# Side-chain replacements in a minibinder against HyCI

The target is hydrogenase 3 maturation endopeptidase HyCI, from unclassified Candidatus Hadarchaeia.

Target sequence: MIEELTKFFKGAKRVVIVGVGSELRGDDAAGLEVVRRLKRILTSPRVMLVEGGAAPENFTTKIKRFNPTHIVFIDAADIGGEPGSVTLIAPERIVGSAFTHRLPLSFLADYLKTQINARILVIGIQPHHVDIGSEISGKVKKAIDVLADALVKILSKKECDGNG

Starting binder sequence: MSREEVRRRLREILRNSPFAQHVFKTLEERGLEDVALAIIERLKKILERGGTEGMSPFELIEKAIEEIRSE

In silico complex, binder last:
């Protein structure tokens, strides 16, 4: 994970991280909670943290105005792994000809690629429970912490690489 | 929701959401008009059932796709 993220952020100058999901639906809030944690532990003028929630398309104008070199979406997704598993989804795998489980977010990423010259990544976190009113599960909480800590480590190092 | 209200709400989505416009334009450009029509027909049913106040185009399209996949 950390090696793949480091490769993705190579050369990054302006980074947007968008948390997707519903805070009313247990582990579906995972992406949103990563961003909320990042807001507490990362302060950088070159990093824009967006609580996209259930309506991330509402932030596309704001993202465009920031003029990012890199955009990351973080979302709870059934990726066929154990609860709390994290998978990085490359932008070139955005939307084929069929209904896939990531289709709406893939279309949003594709739309942004037509509007912004930026590298785009989707990070999927495997949920356990997404029922209305449920709390975030322990395994997903651990994944949120691990992912947020990795992003802080990488984005702090990237400022030292002479790209900031 | 009445048929007229459904028609109005669907029109607002298609005219006022660059995201929704991109979804349907991309499907049409790729020769997937049948998929686009299926999503639109499902959106009509979702809106007719109600309980969609405050749902964004992203949420509505996601719901439509999930319902189509589960058939």
């Amino acid at each position: 994970m950390i090696e793949e993220l480091t490769k993705f952020f190579k050369g990054a100058k302006r980074v947007v991280i968008v948390g997707v999901g519903s805070e009313l639906r247990g582990d579906d809030a995972a992406g949103l909670e990563v961003v909320r944690r990042l807001k507490r532990i990362l302060t950088s003028p070159r990093v824009m943290l967006v609580e996209g929630g259930a309506a991330p398309e509402n932030f596309t104008t704001k993202i465009k105005r920031f003029n990012p070199t890199h955009i990351v979406f973080i979302d709870a997704a059934d990726i066929g792994g154990e609860p709390g598993s994290v998978t990085l989804i490359a932008p070139e795998r955005i939307v084929g000809s069929a209904f896939t489980h990531r289709l709406p977010l893939s279309f949003l990423a594709d739309y942004l690629k037509t509007q912004i010259n930026a590298r785009i990544l989707v990070i999927g976190i495997q949920p356990h429970h997404v029922d209305i009113g449920s709390e975030i599960s322990g395994k997903v909480k651990k994944a949120i912490d691990v992912l947020a800590d990795a992003l802080v480590k990488i984005l702090s190092k990237k400022e030292c690489d002479g790209n900031g | 929701m009445s048929r007229e209200e459904v028609r109005r709400r669907l029109r607002e989505i298609l005219r006022n959401s660059p995201f929704a416009q991109h979804v349907f334009k991309t499907l049409e450009e790729r020769g997937l008009e049948d998929v686009a029509l299926a999503i639109i027909e499902r959106l009509k049913k979702i809106l007719e059932r109600g309980g969609t106040e405050g749902m964004s185009p992203f949420e509505l399209i996601e719901k439509a796709i999930e319902e189509i996949r589960s058939e």

All structures and changes in binding described here are computed predictions, and none has been checked by measurement.

## 1. E59D

The first mutant shortens E59, a residue in the binder's fourth helix that rests against A54 in a target loop. The replacement is predicted to impair binding severely, so the starting design remains the parent sequence.

No reliable binding pose emerges. Aspartate keeps the negative charge but holds it closer to the backbone and is less suited to a helix, either of which may matter here.

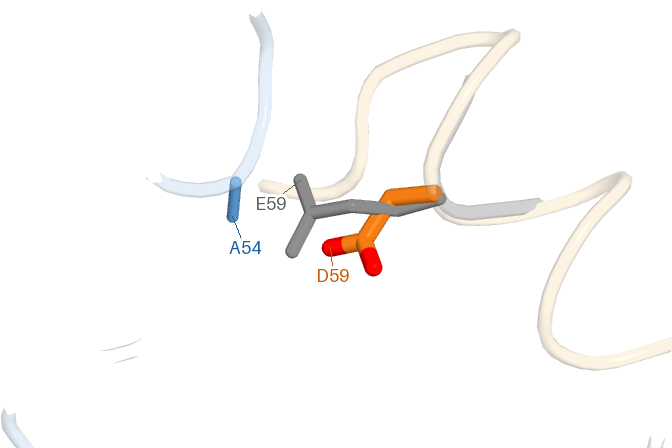
E59D beside target A54, with the old side chain in gray, the new one in orange and target residues in blue. Here and below, any dashes link polar atoms that lie close in one sampled model; a bond that most other predictions lack is treated as absent in the text.

## 2. H22F and S56A

H22, in the binder's second helix, lies against target F107, D110 and Y111 and hydrogen-bonds to D110. Binder loop residue S56 touches target A55 and hydrogen-bonds to E57. Together, H22F and S56A are predicted to stabilize the complex, and this mutant becomes the parent sequence.

F22 and A56 keep the same neighbors but give up the hydrogen bonds. Elsewhere, salt bridges form from binder R30 to target D110 and from binder E66 to target R25, while binder P18 and E62 loosen their contacts with target Y111 and P104. A phenyl ring plausibly suits the aromatic surroundings of position 22, though the gain cannot be assigned to either replacement.

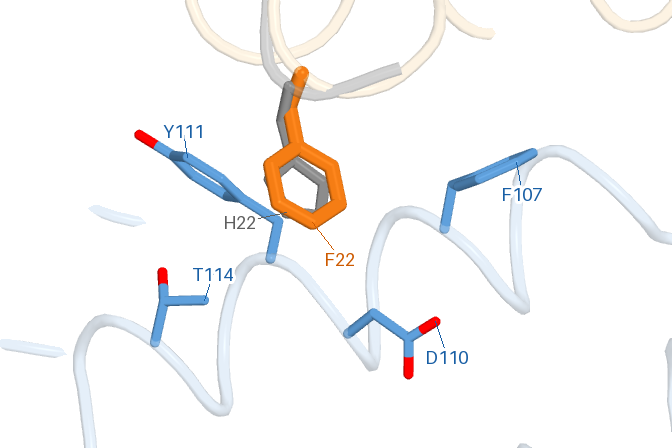
H22F with target F107, D110, Y111 and T114.

## 3. P18Y

P18, in the binder's second helix, now only grazes target Y111. Putting tyrosine here is predicted to destabilize the complex greatly, and the parent sequence is kept.

The mutant has no dependable pose. Exchanging proline for a large aromatic residue alters both bulk and backbone freedom, but the old contact is too slight to explain the result.

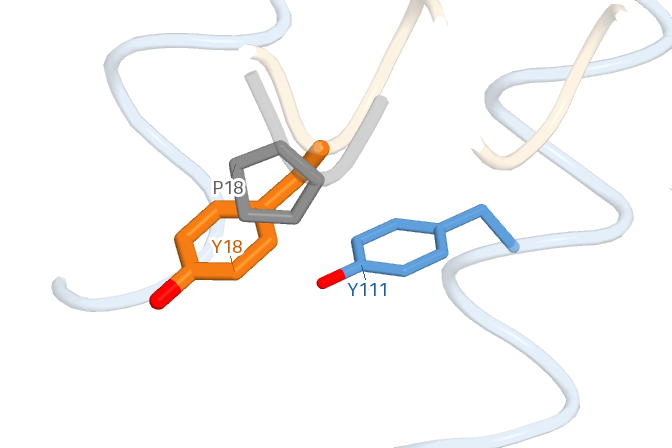
P18Y drawn on the parent's pose, near target Y111.

## 4. F58L

F58, in the binder's fourth helix, nestles among target P56, E57, P104, L105 and L108, with a backbone hydrogen bond to E57. With leucine in its place, binding is predicted to be heavily impaired. The parent sequence retains F58.

The binder no longer docks convincingly. Leucine is hydrophobic too, so this largely nonpolar pocket probably depends on the size and flat shape of the ring.

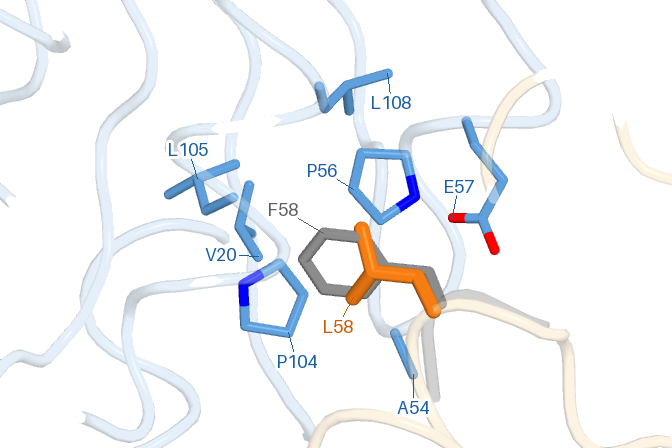
F58L among target V20, A54, P56, E57, P104, L105 and L108.

## 5. F58R

The same binder phenylalanine, seated between the target's P56 and P104 helices, is now exchanged for arginine. A major destabilization of the complex is predicted, and the replacement is dropped.

The placement of the binder is again uncertain. Although target E57 offers an opposite charge nearby, arginine is probably a poor substitute for a rigid, nonpolar ring among prolines and leucines.

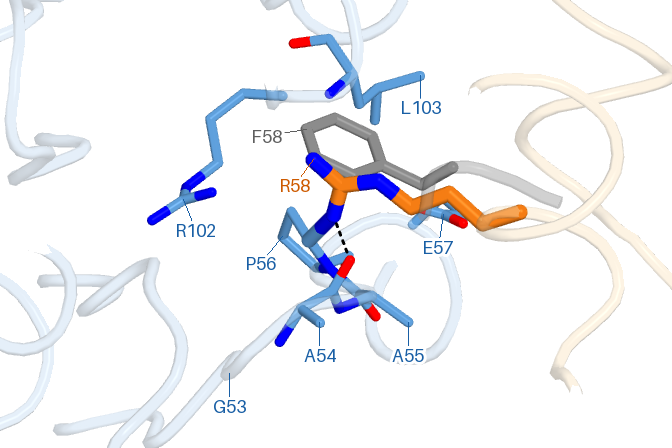
F58R with target G53, A54, A55, P56, E57, R102 and L103.

## 6. I68L

Farther along the binder's fourth helix, I68 leans on target F99. Its isomer leucine is predicted to leave binding essentially unchanged, and the parent sequence stays as it is.

L68 makes no persistent contact with the target. Since the F99 contact goes at no clear cost, it seems to contribute little from this position.

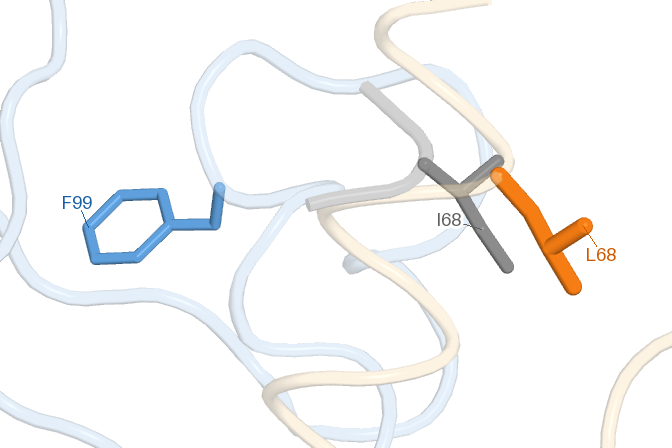
I68L beside target F99.

## 7. V23K and E62L

Binder V23, in the second helix, sits against target F107, while binder E62, in the fourth, only brushes target H101, R102 and P104. Combining V23K with E62L is predicted to impair binding drastically. Neither is carried forward.

No trustworthy pose is found. Lysine brings a charge to a nonpolar contact, and leucine removes an acid near target R102. Either could be costly, and this mutant does not separate them.

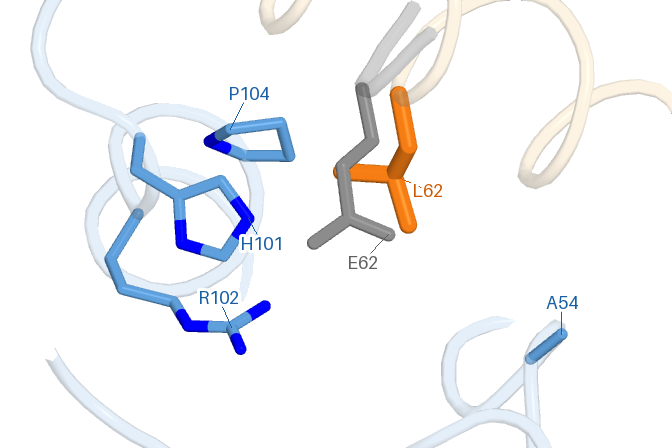
E62L drawn on the parent's pose, with target A54, H101, R102 and P104.

## 8. F19P

From the binder's second helix, F19 reaches target E57, P104, F107 and L108. Proline at this position is predicted to destabilize the complex severely, so the parent sequence stands.

The mutant lacks a well-defined pose. The likely cost is the loss of a ring spanning two target helices, perhaps compounded by proline's inability to donate a helical backbone hydrogen bond.

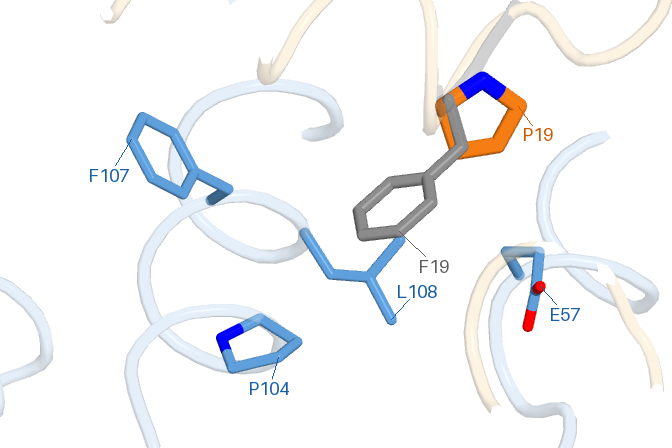
F19P drawn on the parent's pose, with target E57, P104, F107 and L108.

## 9. F22M and E59D

This mutant pairs F22M, at the binder ring that contacts target F107, D110 and Y111, with E59D, next to target A54. The pair is predicted to impair binding sharply and is set aside.

There is no reliable pose to inspect. E59D alone had a similar effect on the starting design and could account for this result, leaving it unclear whether position 22 tolerates methionine.

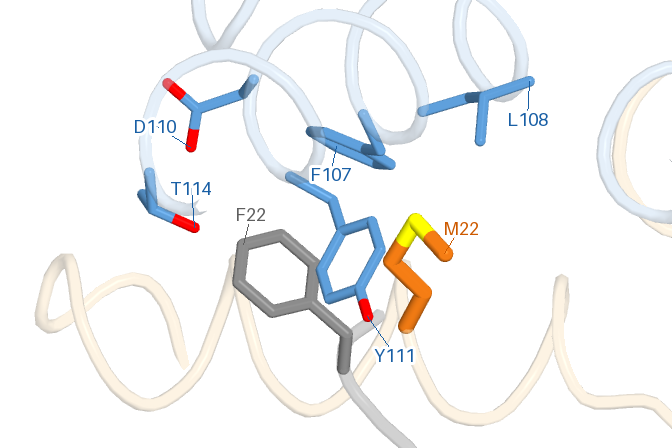
F22M with target F107, L108, D110, Y111 and T114.

## 10. R30V and F58M

R30, in the binder's second helix, forms the salt bridge to target D110, and binder F58 occupies the pocket lined by target P56, P104, L105 and L108. Making R30V and F58M together is predicted to destabilize the complex substantially. The parent sequence keeps both residues.

The binder finds no convincing position. Valine cannot form the salt bridge, and flexible methionine lacks a ring. The other results at position 58 make F58M a suspect, but each replacement's share is unknown.

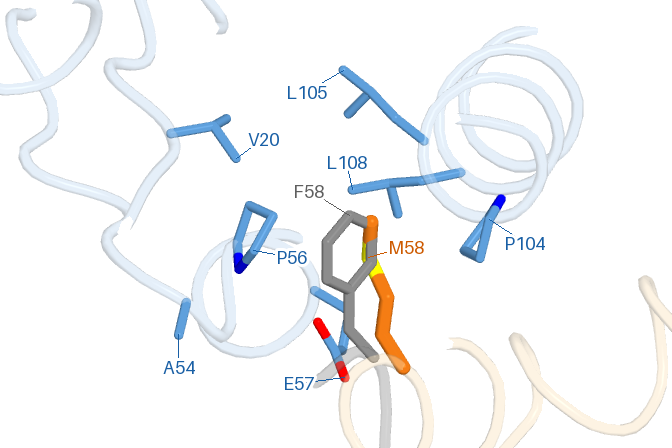
F58M among target V20, A54, P56, E57, P104, L105 and L108.

## 11. F58P

Here proline replaces binder F58, which both fills its pocket and hydrogen-bonds through the backbone to target E57. Binding is predicted to be greatly impaired, and the parent sequence is unchanged.

No dependable pose results. Proline would leave much of the pocket empty and has no backbone NH to donate. Like leucine, arginine and methionine, it lacks the aromatic ring this site appears to favor.

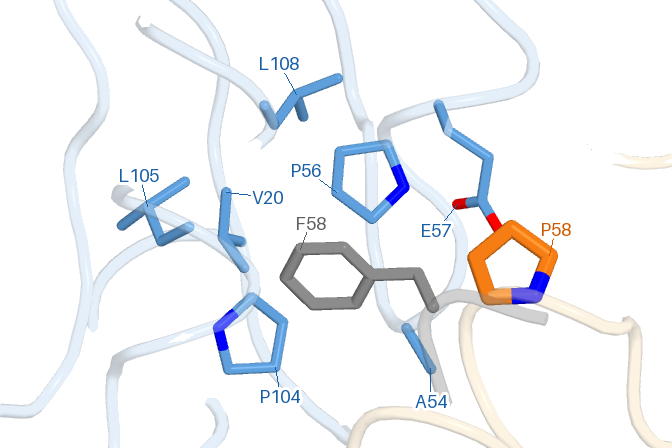
F58P drawn on the parent's pose, among target V20, A54, P56, E57, P104, L105 and L108.

## 12. E59Y

Binder E59, resting on target A54, is changed to tyrosine. The replacement is predicted to improve binding and enters the parent sequence.

Y59 also lies against A54 and gains no new partner, so the contacts alone do not explain the improvement. One reading that also fits E59D is that the alanine favors nonpolar surface: aspartate offers less than glutamate, and tyrosine offers more.

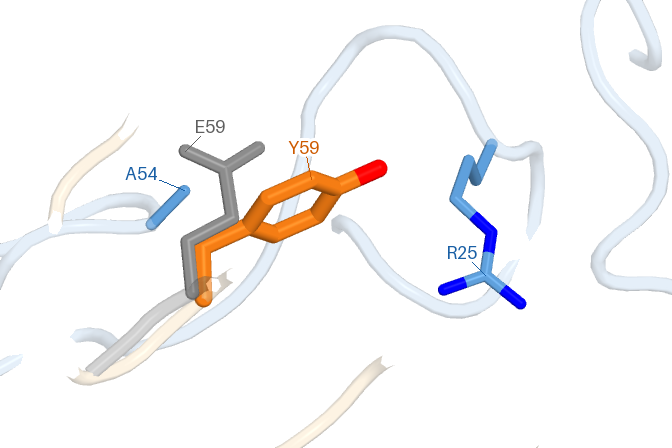
E59Y with target R25 and A54.

## 13. R9K and I65T

R9, in the binder's first helix, has no lasting target contact, whereas I65, in the fourth, touches target F99, L103 and P104. With R9K and I65T, the complex is predicted to be stabilized. Both pass into the parent sequence.

K9 likewise stays clear of the target. T65 keeps the L103 contact, loses the other two and hydrogen-bonds to the backbone of target T100. A small polar residue may suit the edge of this target loop, although neither replacement is tested alone.

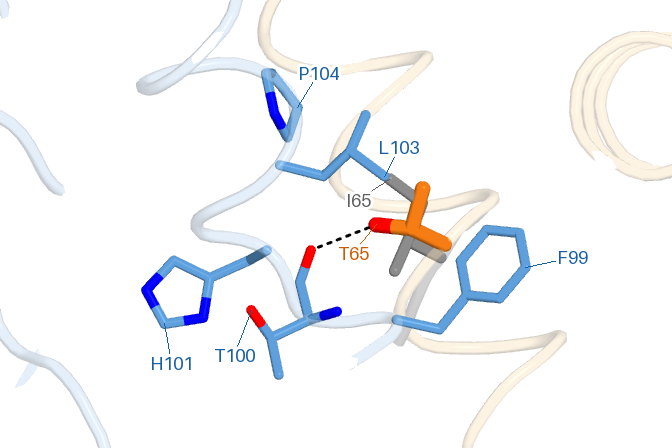
I65T with target F99, T100, H101, L103 and P104.

## 14. F19N and I39Y

Binder F19 contacts target E57, P104, F107 and L108, while I39, in the binder's third helix, just skims target F99. The combination of F19N and I39Y is predicted to impair binding severely and is not kept.

The pose becomes unreliable. Small, polar asparagine would remove the same ring that F19P did, which makes it a plausible cause, but the added bulk at position 39 may also interfere.

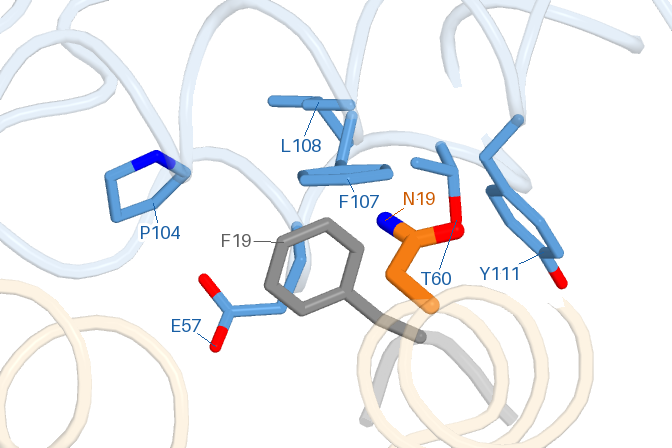
F19N drawn on the parent's pose, with target E57, T60, P104, F107, L108 and Y111.

## 15. P18Y

Binder P18 still makes only glancing contact with target Y111. P18Y is now made in a parent sequence that has acquired E59Y, R9K and I65T since mutant 3. In this setting it is predicted to stabilize the complex, and it is carried forward.

Y18 lies against target E57, T60 and Y111, hydrogen-bonding to T60 and to the E57 backbone. Binder R69 also gains a hydrogen bond to the target's T100 backbone. Tyrosine seems to suit this site by combining a broad ring with a polar tip. The contrast with mutant 3 suggests that the benefit depends on the intervening replacements, though the contacts do not show how.

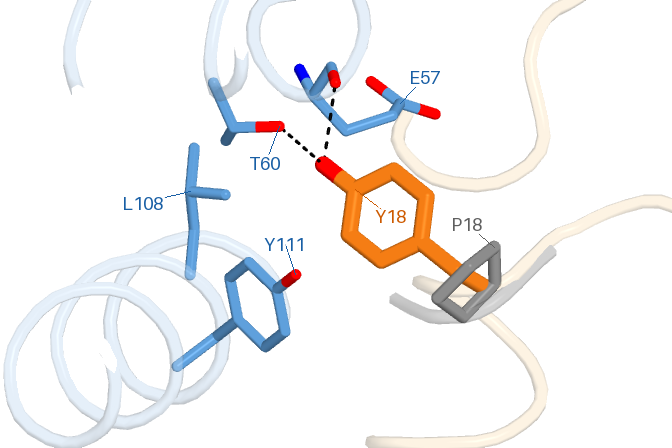
P18Y with target E57, T60, L108 and Y111.

## 16. Y18A

This mutant trims binder Y18, with its contacts to target E57, T60 and Y111, down to alanine. That is predicted to impair binding, so the parent sequence keeps tyrosine.

A18 scarcely reaches Y111, and the hydrogen bonds are gone. Alanine also relieves proline's backbone constraint, so the gain in mutant 15 probably comes from the tyrosine side chain itself.

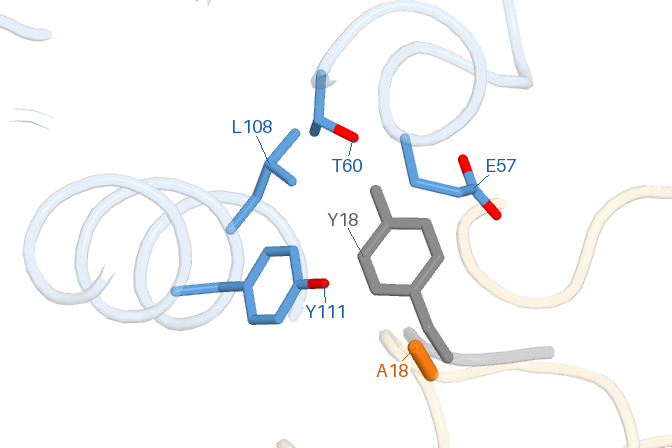
Y18A with target E57, T60, L108 and Y111.

## 17. V23W

Binder V23, in contact with target F107, is enlarged to tryptophan. The prediction is a strong destabilization of the complex, and valine stays in the parent sequence.

No credible pose is obtained. Tryptophan may be too bulky for the space where the binder's second helix meets F107. A preference for a compact nonpolar residue would also fit the mutant containing V23K.

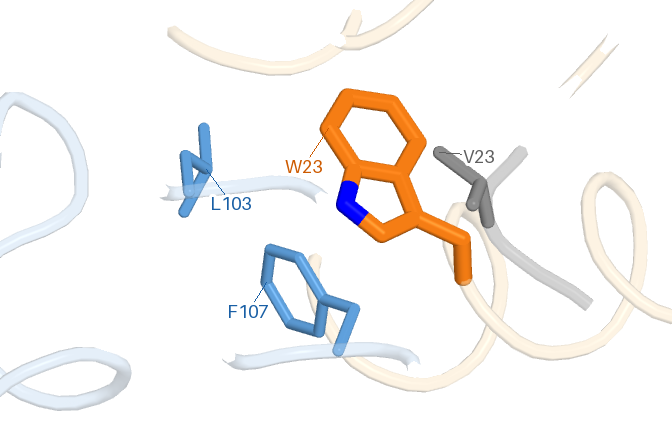
V23W with target L103 and F107.

## 18. L27I and A56H

L27, in the binder's second helix, also touches target F107, and binder loop residue A56 touches target A55. Together, L27I and A56H are predicted to impair binding greatly, leaving the parent sequence as it was.

The binder's placement is uncertain. Isoleucine branches closer to the helix backbone, and histidine could crowd a spot that accommodates serine or alanine. Their effects cannot be separated.

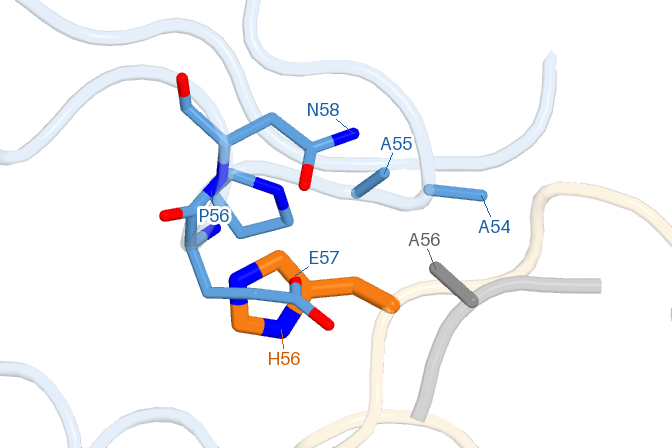
A56H drawn on the parent's pose, with target A54, A55, P56, E57 and N58.

## What HyCI wants from a binder

The best design is mutant 15, which carries R9K, P18Y, H22F, S56A, E59Y and I65T. It is predicted to bind far better than the starting design, with a confidently modelled interface.

Final binder sequence: MSREEVRRKLREILRNSYFAQFVFKTLEERGLEDVALAIIERLKKILERGGTEGMAPFYLIEKATEEIRSE

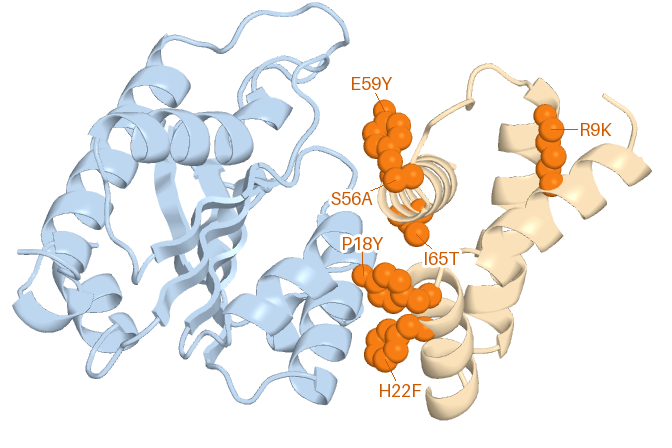
The final complex, with the target in pale blue, the binder in pale orange and side chains that differ from the start as orange spheres.

The predictions favor an aromatic core. Binder F58 fills the pocket formed by target V20, P56, E57, P104, L105 and L108, and binder F19 spans target E57, P104, F107 and L108. Around target F107, they favor binder F22 alongside compact V23, with T26 and L27 completing the patch.

At the edges, the predictions favor tyrosine at binder position 59, against target A54, and at position 18, where it hydrogen-bonds to target E57 and T60, although Y18 helps only in the later background. Binder R30 and E66 form salt bridges with target D110 and R25, and binder R69 reaches the target's T100 backbone. Small residues at binder positions 56 and 65 are supported only as parts of pairs, and T65's hydrogen bond does not persist in the final model.

The replacements to avoid, by these predictions, are those that remove the ring from F19 or F58, add bulk at position 23 or put aspartate at position 59.